Student: The target is an AsnC family transcriptional regulator from Hyphomicrobiales: MPKAKLDAIDQRIIGELQADARLSNVELADRVGLSPSPCLRRVKRLEQEGIIQGYRAVLNRDGVGLGFSAFLAIKIEGHANEHAVAFEDTVCAMPEVLACHLVSGDSDYLLEVVTADLEHYRQFLVERLLNLPIVREVKSNIAIQTRKAAAALPLTHAP

The starting binder is a nanobody: QVQLVESGGALVQPGGSLRLSCAASGFTFEILAMSWYRQAPGKEREWVAAIDTGNGRTSYEDSVKGRFTISRDDARNTVYLQMNSLKPEDTAVYYCARRTEDDFRYKSYWGQGTQVTVSS

Here is the predicted structure of the unmutated complex.
Amino acid sequence: MPKAKLDAIDQRIIGELQADARLSNVELADRVGLSPSPCLRRVKRLEQEGIIQGYRAVLNRDGVGLGFSAFLAIKIEGHANEHAVAFEDTVCAMPEVLACHLVSGDSDYLLEVVTADLEHYRQFLVERLLNLPIVREVKSNIAIQTRKAAAALPLTHAP
Amino acid sequence: QVQLVESGGALVQPGGSLRLSCAASGFTFEILAMSWYRQAPGKEREWVAAIDTGNGRTSYEDSVKGRFTISRDDARNTVYLQMNSLKPEDTAVYYCARRTEDDFRYKSYWGQGTQVTVSS
Repeated sequence: MPKAKLDAIDQRIIGELQADARLSNVELADRVGLSPSPCLRRVKRLEQEGIIQGYRAVLNRDGVGLGFSAFLAIKIEGHANEHAVAFEDTVCAMPEVLACHLVSGDSDYLLEVVTADLEHYRQFLVERLLNLPIVREVKSNIAIQTRKAAAALPLTHAP
Repeated sequence: QVQLVESGGALVQPGGSLRLSCAASGFTFEILAMSWYRQAPGKEREWVAAIDTGNGRTSYEDSVKGRFTISRDDARNTVYLQMNSLKPEDTAVYYCARRTEDDFRYKSYWGQGTQVTVSS
């Protein structure tokens, strides 16, 4: 965490924006105790420095017909760097893959995958993922119910 | 216990035909797909053809479409690859593979391979 770049007002700005990114600059400035011009300069600096990486709508997955979620622990064969990079590039290009992590432990990667339903998930596994020769094993954990998602990052403030 | 054994690899002239077989034994779990792969010297193993056991659909890599046919004989627990109009580029070790599922654990099983050489 780049401590020297974020002061308390910066943290309040990004906290408000994590809760509601559609706030106008005037509304945001009022909430953080600034006039609009210095508030806008802080937001633009945070964007330019890459602290704010972007804005996107948070969607209801069931509402858009993508109600099936699963977490996949993947073991690949042979850990030569170039083969692993090719695997990463391949799976990261798949639109069904929401996240791809190189992980510690018995598996090599953890993926979050979303599809419309169980049948589409099976097709993804068989036709897209398991057809990759480097894939030795996939352990699938289906998300039966999502209790918390898309949480804001916790920002630490001195009391 | 679980085995996949390829056979039928040979030396053939360009334009020739060959039929590969892959006999399976010891499988007691769900089979999702049966497939063929090949590996030419110095290259990565690449997918060639597959059959989805749920719906019987077959699929092929573009360079072999119309020349190769995958099929199966469930009574003999065997999958075949009929290879026609063989080209020198088809020279490779051919592997059969099975994709399985057991309690949401998905695995790939491979045979030891059979050598196909296409040259005059």

How does it sit on the target?

Tutor: Every structure and binding effect here is a computational prediction, not a measurement. Numbering runs sequentially along each chain, with no antibody scheme.

The binder's CDR3 lies along a target strand, where its Phe104, Tyr106 and Ser108 make backbone hydrogen bonds to target Ser140, Val138 and Arg136, respectively. Binder Tyr106 and Arg99 also reach Leu130 on a target helix. In CDR2, Asp52 and Arg57 form salt bridges with target Arg122 and Glu127, while framework Tyr37 and Trp110 rest against target Pro133. This design is our first baseline.

Student: What is the verdict on S108Y: tighter, looser or the same binding?

Tutor: Much looser, by prediction. Binder Ser108 pairs with target Arg136 through its backbone, and with tyrosine there the nanobody has no reliable placement. Tyrosine has the same backbone groups, so its bulk may be what disturbs the pairing.

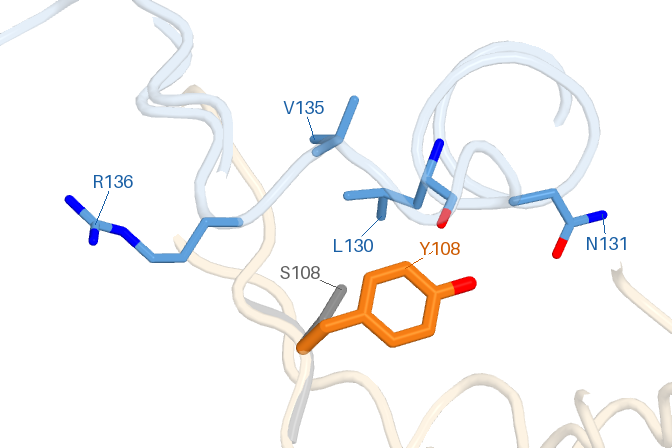
S108Y laid onto the baseline pose, with the old side chain gray, the new one orange, and target Leu130, Asn131, Val135 and Arg136 blue. Only one of the repeated predictions is pictured each time, with dashes for its possible hydrogen bonds; only those that persist from model to model count as bonds in the text.

Student: Is the S108W variant affinity-enhancing, affinity-reducing or neutral?

Tutor: It is predicted to be strongly affinity-reducing. Again, a complex with a backbone bond to target Arg136 gives way to an uncertain one. Both aromatic mutations suggest there is little room at this end of the paired strand.

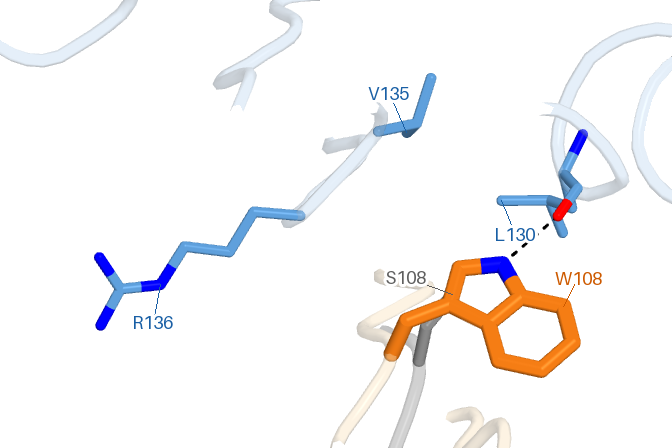
S108W with target Leu130, Val135 and Arg136.

Student: Does the variant with R99Y and Y106P bind less well than the baseline?

Tutor: Yes, far less well in the model. Binder Arg99 hydrogen-bonds to the backbone of target Leu130, and binder Tyr106 lies against target Leu125, Leu130, Val138 and Ser140. The variant finds no convincing pose. Proline lacks the amide hydrogen used in strand pairing, which could matter, but either mutation might be responsible.

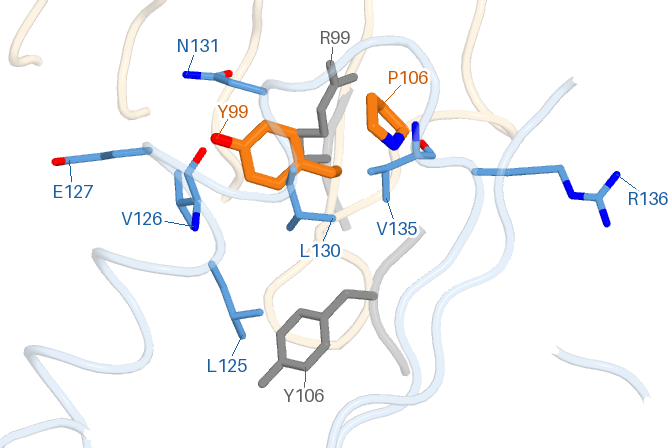
R99Y and Y106P laid onto the baseline pose, near target Leu125, Val126, Leu130 and Val135.

Student: Is binding tighter, looser or the same with Y106D?

Tutor: Computed binding is much looser. The binder's tyrosine covers a largely hydrophobic patch between the target's helix and strand, and with aspartate no dependable complex emerges. A short, charged side chain probably pays heavily for giving up water among leucines and valine.

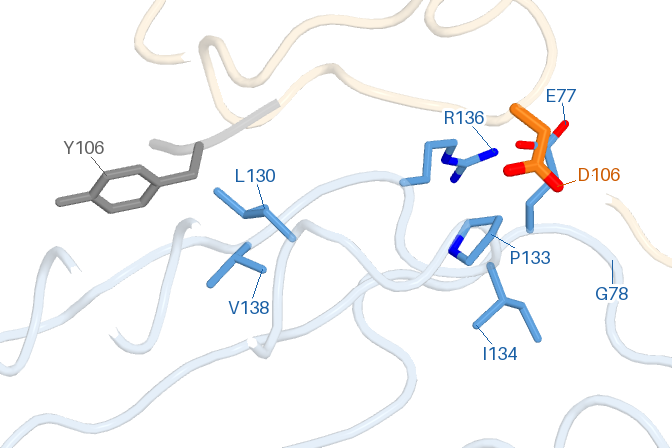
Y106D laid onto the baseline pose, with target Leu130, Pro133, Arg136 and Val138.

Student: How would you classify L32Q together with F104V?

Tutor: As sharply reducing predicted affinity. Leu32, in CDR1, only grazes target Val126, while binder Phe104 rests on target Ser140 and Ile142. The variant's placement is too uncertain to give new contacts, so the loss cannot be assigned to either mutation.

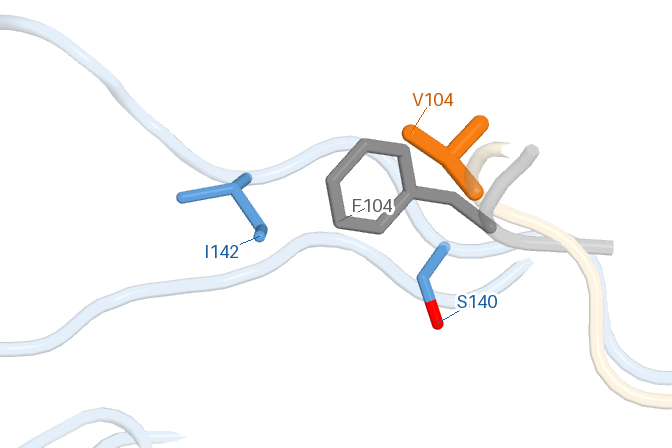
F104V with target Ser140 and Ile142.

Student: Does L32I bind less well than the baseline?

Tutor: No, it is predicted to bind better. Where leucine brushes only target Val126, isoleucine lightly touches target Arg122, Val126 and Leu130. It stays hydrophobic but branches closer to the backbone, which may suit the helix surface, although such faint contacts explain little. L32I joins the baseline.

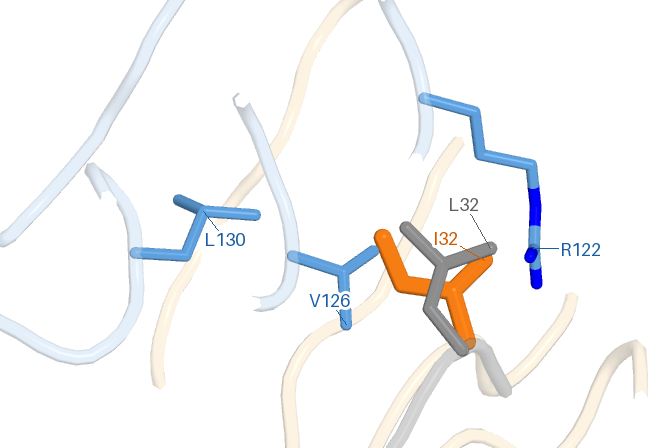
L32I with target Arg122, Val126 and Leu130.

Student: What is the verdict on Y106I with K107H?

Tutor: Looser, in the prediction. Binder Ile106 keeps the backbone bond to target Val138 and the contacts with target Leu125, Leu130 and Val138. Binder Lys107 lies against target Glu137, whereas histidine only skims it and neighbouring Arg136. New contacts elsewhere, including a hydrogen bond from binder Trp47 to target Asn131, do not compensate. Either mutation could carry the cost, and neither is kept.

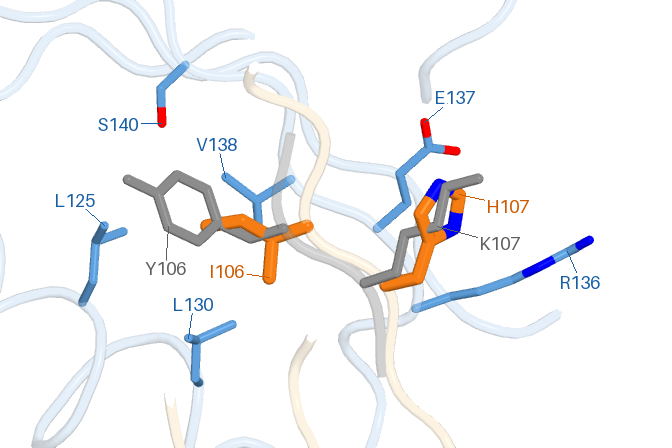
Y106I and K107H with target Leu125, Leu130, Arg136, Glu137 and Val138.

Student: Is F104G affinity-enhancing, affinity-reducing or neutral?

Tutor: About neutral, as modelled. Removing the ring loses its packing against target Ser140 and Ile142, but glycine retains the backbone bond to Ser140, and binder Tyr106 gains contact with that serine. The ring appears dispensable. The baseline stays as it is.

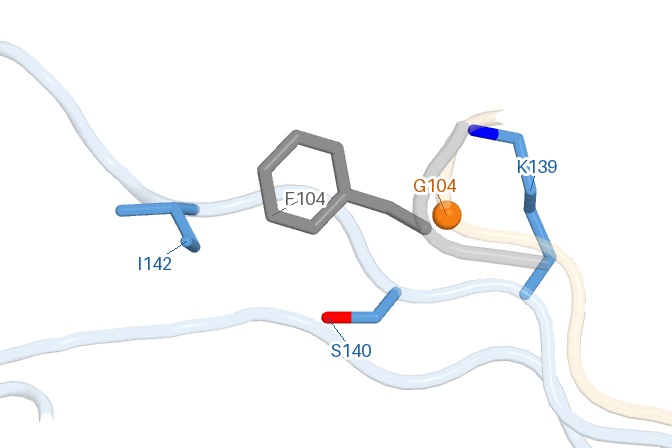
F104G with target Lys139, Ser140 and Ile142.

Student: Does R99W combined with F104G bind less well than the baseline?

Tutor: No, its predicted binding is far better. Like arginine, binder Trp99 touches target Leu130 and hydrogen-bonds to its backbone, but it also spreads across target Val135, Arg136 and Glu137. Binder Gly104 keeps only its backbone bond. Binder Tyr37 and Ser108 gain hydrogen bonds to the target backbone, though binder Trp110 leaves target Pro133.

Since F104G alone changes little, R99W probably supplies the gain, with the indole offering a hydrogen-bond donor and a broad packing surface together. Both mutations enter the baseline.

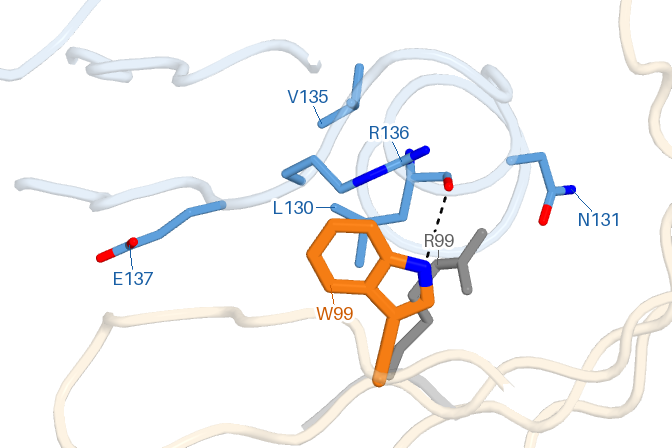
R99W with target Leu130, Val135, Arg136 and Glu137.

Student: Tighter, looser or the same for R57Y with K107D?

Tutor: Much looser is the prediction, with no trustworthy pose. Tyrosine cannot reproduce binder Arg57's salt bridge to target Glu127, and replacing binder Lys107 with aspartate would put a negative charge beside target Glu137. Both plausibly spoil the match to these acidic residues, but their effects cannot be separated.

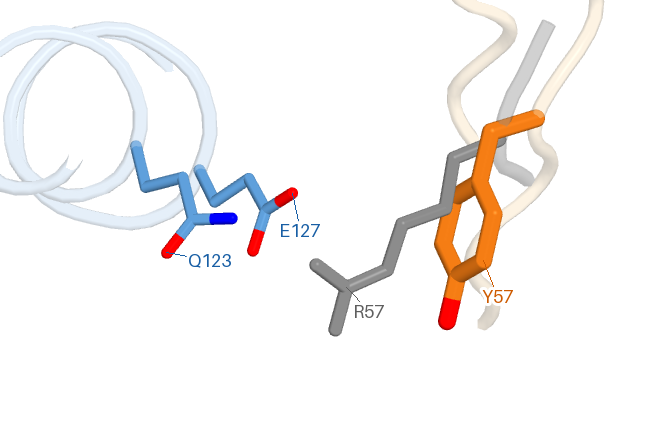
R57Y laid onto the baseline pose, with target Gln123 and Glu127.

Student: How does R105I classify?

Tutor: Roughly neutral for computed affinity. Binder Arg105 leans on target Lys139, and isoleucine keeps that contact while adding target Glu137. Neither the extra packing nor removing a positive charge beside the lysine brings a clear benefit, so the baseline retains arginine.

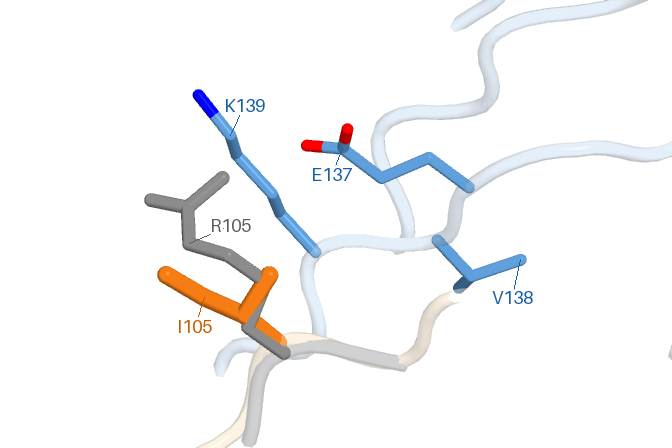
R105I with target Glu137, Val138 and Lys139.

Student: Does Y106V bind less well than the baseline?

Tutor: Yes, it is expected to bind less well. Valine preserves the backbone bond to target Val138, but of tyrosine's packing partners, target Leu125, Leu130, Val138 and Ser140, it reaches only Leu130. Binder Trp99 and Tyr37 each lose a hydrogen bond too, despite new helix contacts from CDR1 and CDR2. Valine seems too small to cover the patch.

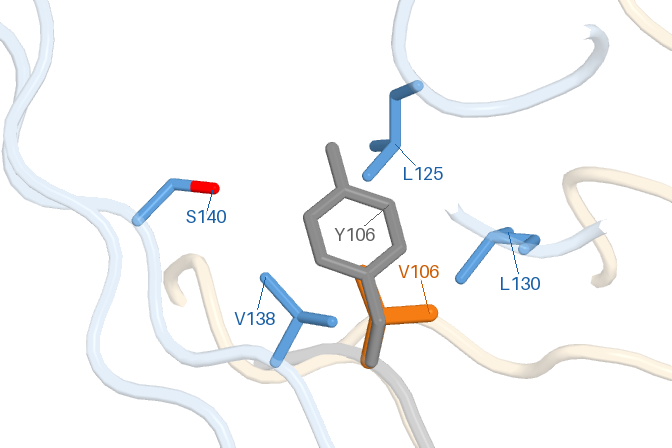
Y106V with target Leu125, Leu130, Val138 and Ser140.

Student: And the verdict on Y106W?

Tutor: Much looser in the model. Tryptophan keeps the backbone bond and most of the packing, exchanging target Ser140 for Val126. However, binder Trp99 loses its hydrogen bond to target Leu130 and its contact with target Glu137, and binder Tyr37 loses its bond to target Asn131. The larger ring may displace its neighbours, suggesting that fit matters more here than hydrophobic area.

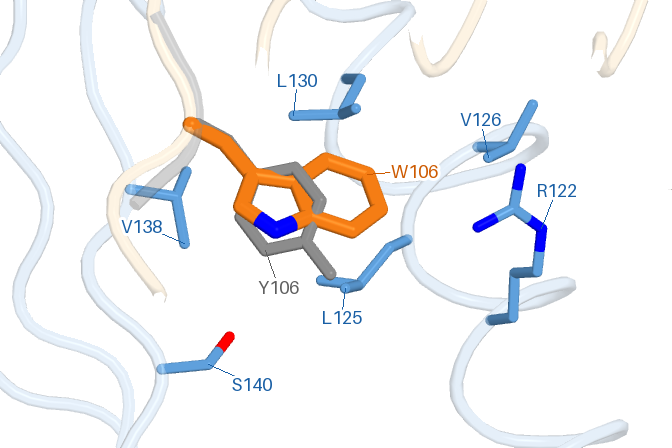
Y106W with target Leu125, Val126, Leu130, Val138 and Ser140.

Student: Is W99I with K107R affinity-enhancing, affinity-reducing or neutral?

Tutor: Strongly affinity-reducing, by prediction. Binder Ile99 still touches target Leu130, but gives up the hydrogen bond and the reach across target Val135, Arg136 and Glu137. Binder Tyr37 and Ser108 also lose a hydrogen bond each. Binder Arg107 adds a salt bridge to its contact with target Glu137, yet that does not rescue the variant. Losing the indole is the likelier cause, though it is not isolated.

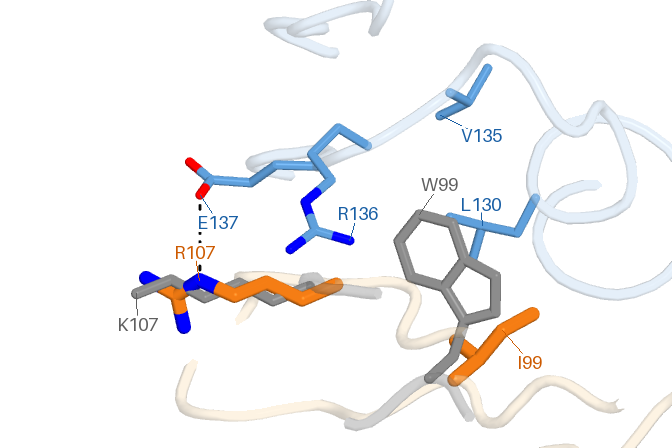
W99I and K107R with target Leu130, Val135, Arg136 and Glu137.

Student: Does D52Y bind less well than the baseline?

Tutor: No, modelled binding is better. Binder Asp52 forms a salt bridge with target Arg122 and touches target Val126. Tyrosine gives up the bridge, lies against target Val126 and Glu127, and hydrogen-bonds to target Asn131. Binder Ile32 also settles against Val126, while binder Tyr37 loses its bond to target Leu130. Covering the helix with a polar-tipped ring apparently outweighs the charge pair, and D52Y is kept.

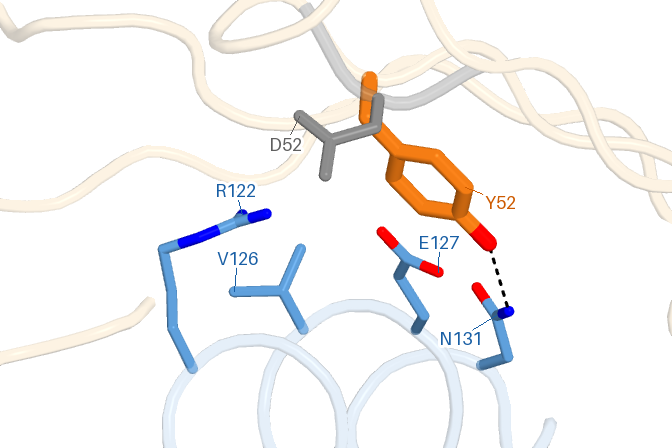
D52Y with target Arg122, Val126, Glu127 and Asn131.

Student: Which design is best overall?

Tutor: The one carrying L32I, D52Y, R99W and F104G. It is predicted to bind far better than the starting design, with a confidently modelled interface.

Its sequence is: QVQLVESGGALVQPGGSLRLSCAASGFTFEIIAMSWYRQAPGKEREWVAAIYTGNGRTSYEDSVKGRFTISRDDARNTVYLQMNSLKPEDTAVYYCARWTEDDGRYKSYWGQGTQVTVSS

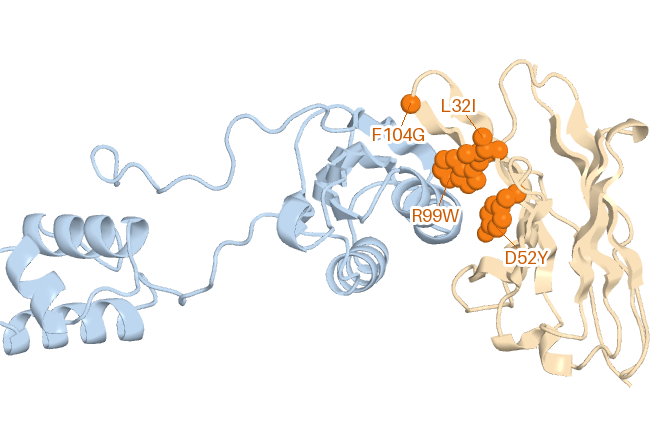
The whole final complex, with the target pale blue, the binder pale orange and the side chains that differ from the start as orange spheres.

Student: What does this target want from a binder?

Tutor: The predictions favor a CDR3 that pairs with the target strand through the backbones of binder positions 104, 106 and 108, with two aromatic side chains around target Leu130. Tryptophan at 99 combines broad packing with a hydrogen bond, and tyrosine at 106 appears to be the size that fits the hydrophobic patch. Along the target helix, they favor isoleucine at binder position 32 and tyrosine at 52, both against target Val126.

Binder Arg57 and Lys107 face target glutamates and seem worth keeping positive, though that evidence comes only from paired mutations. There is more freedom at 104, which tolerates glycine, and at 105, which tolerates isoleucine. The predictions argue against large rings at 108, against aspartate, valine or tryptophan at 106, and, less directly, against proline at 106 or giving up the indole at 99.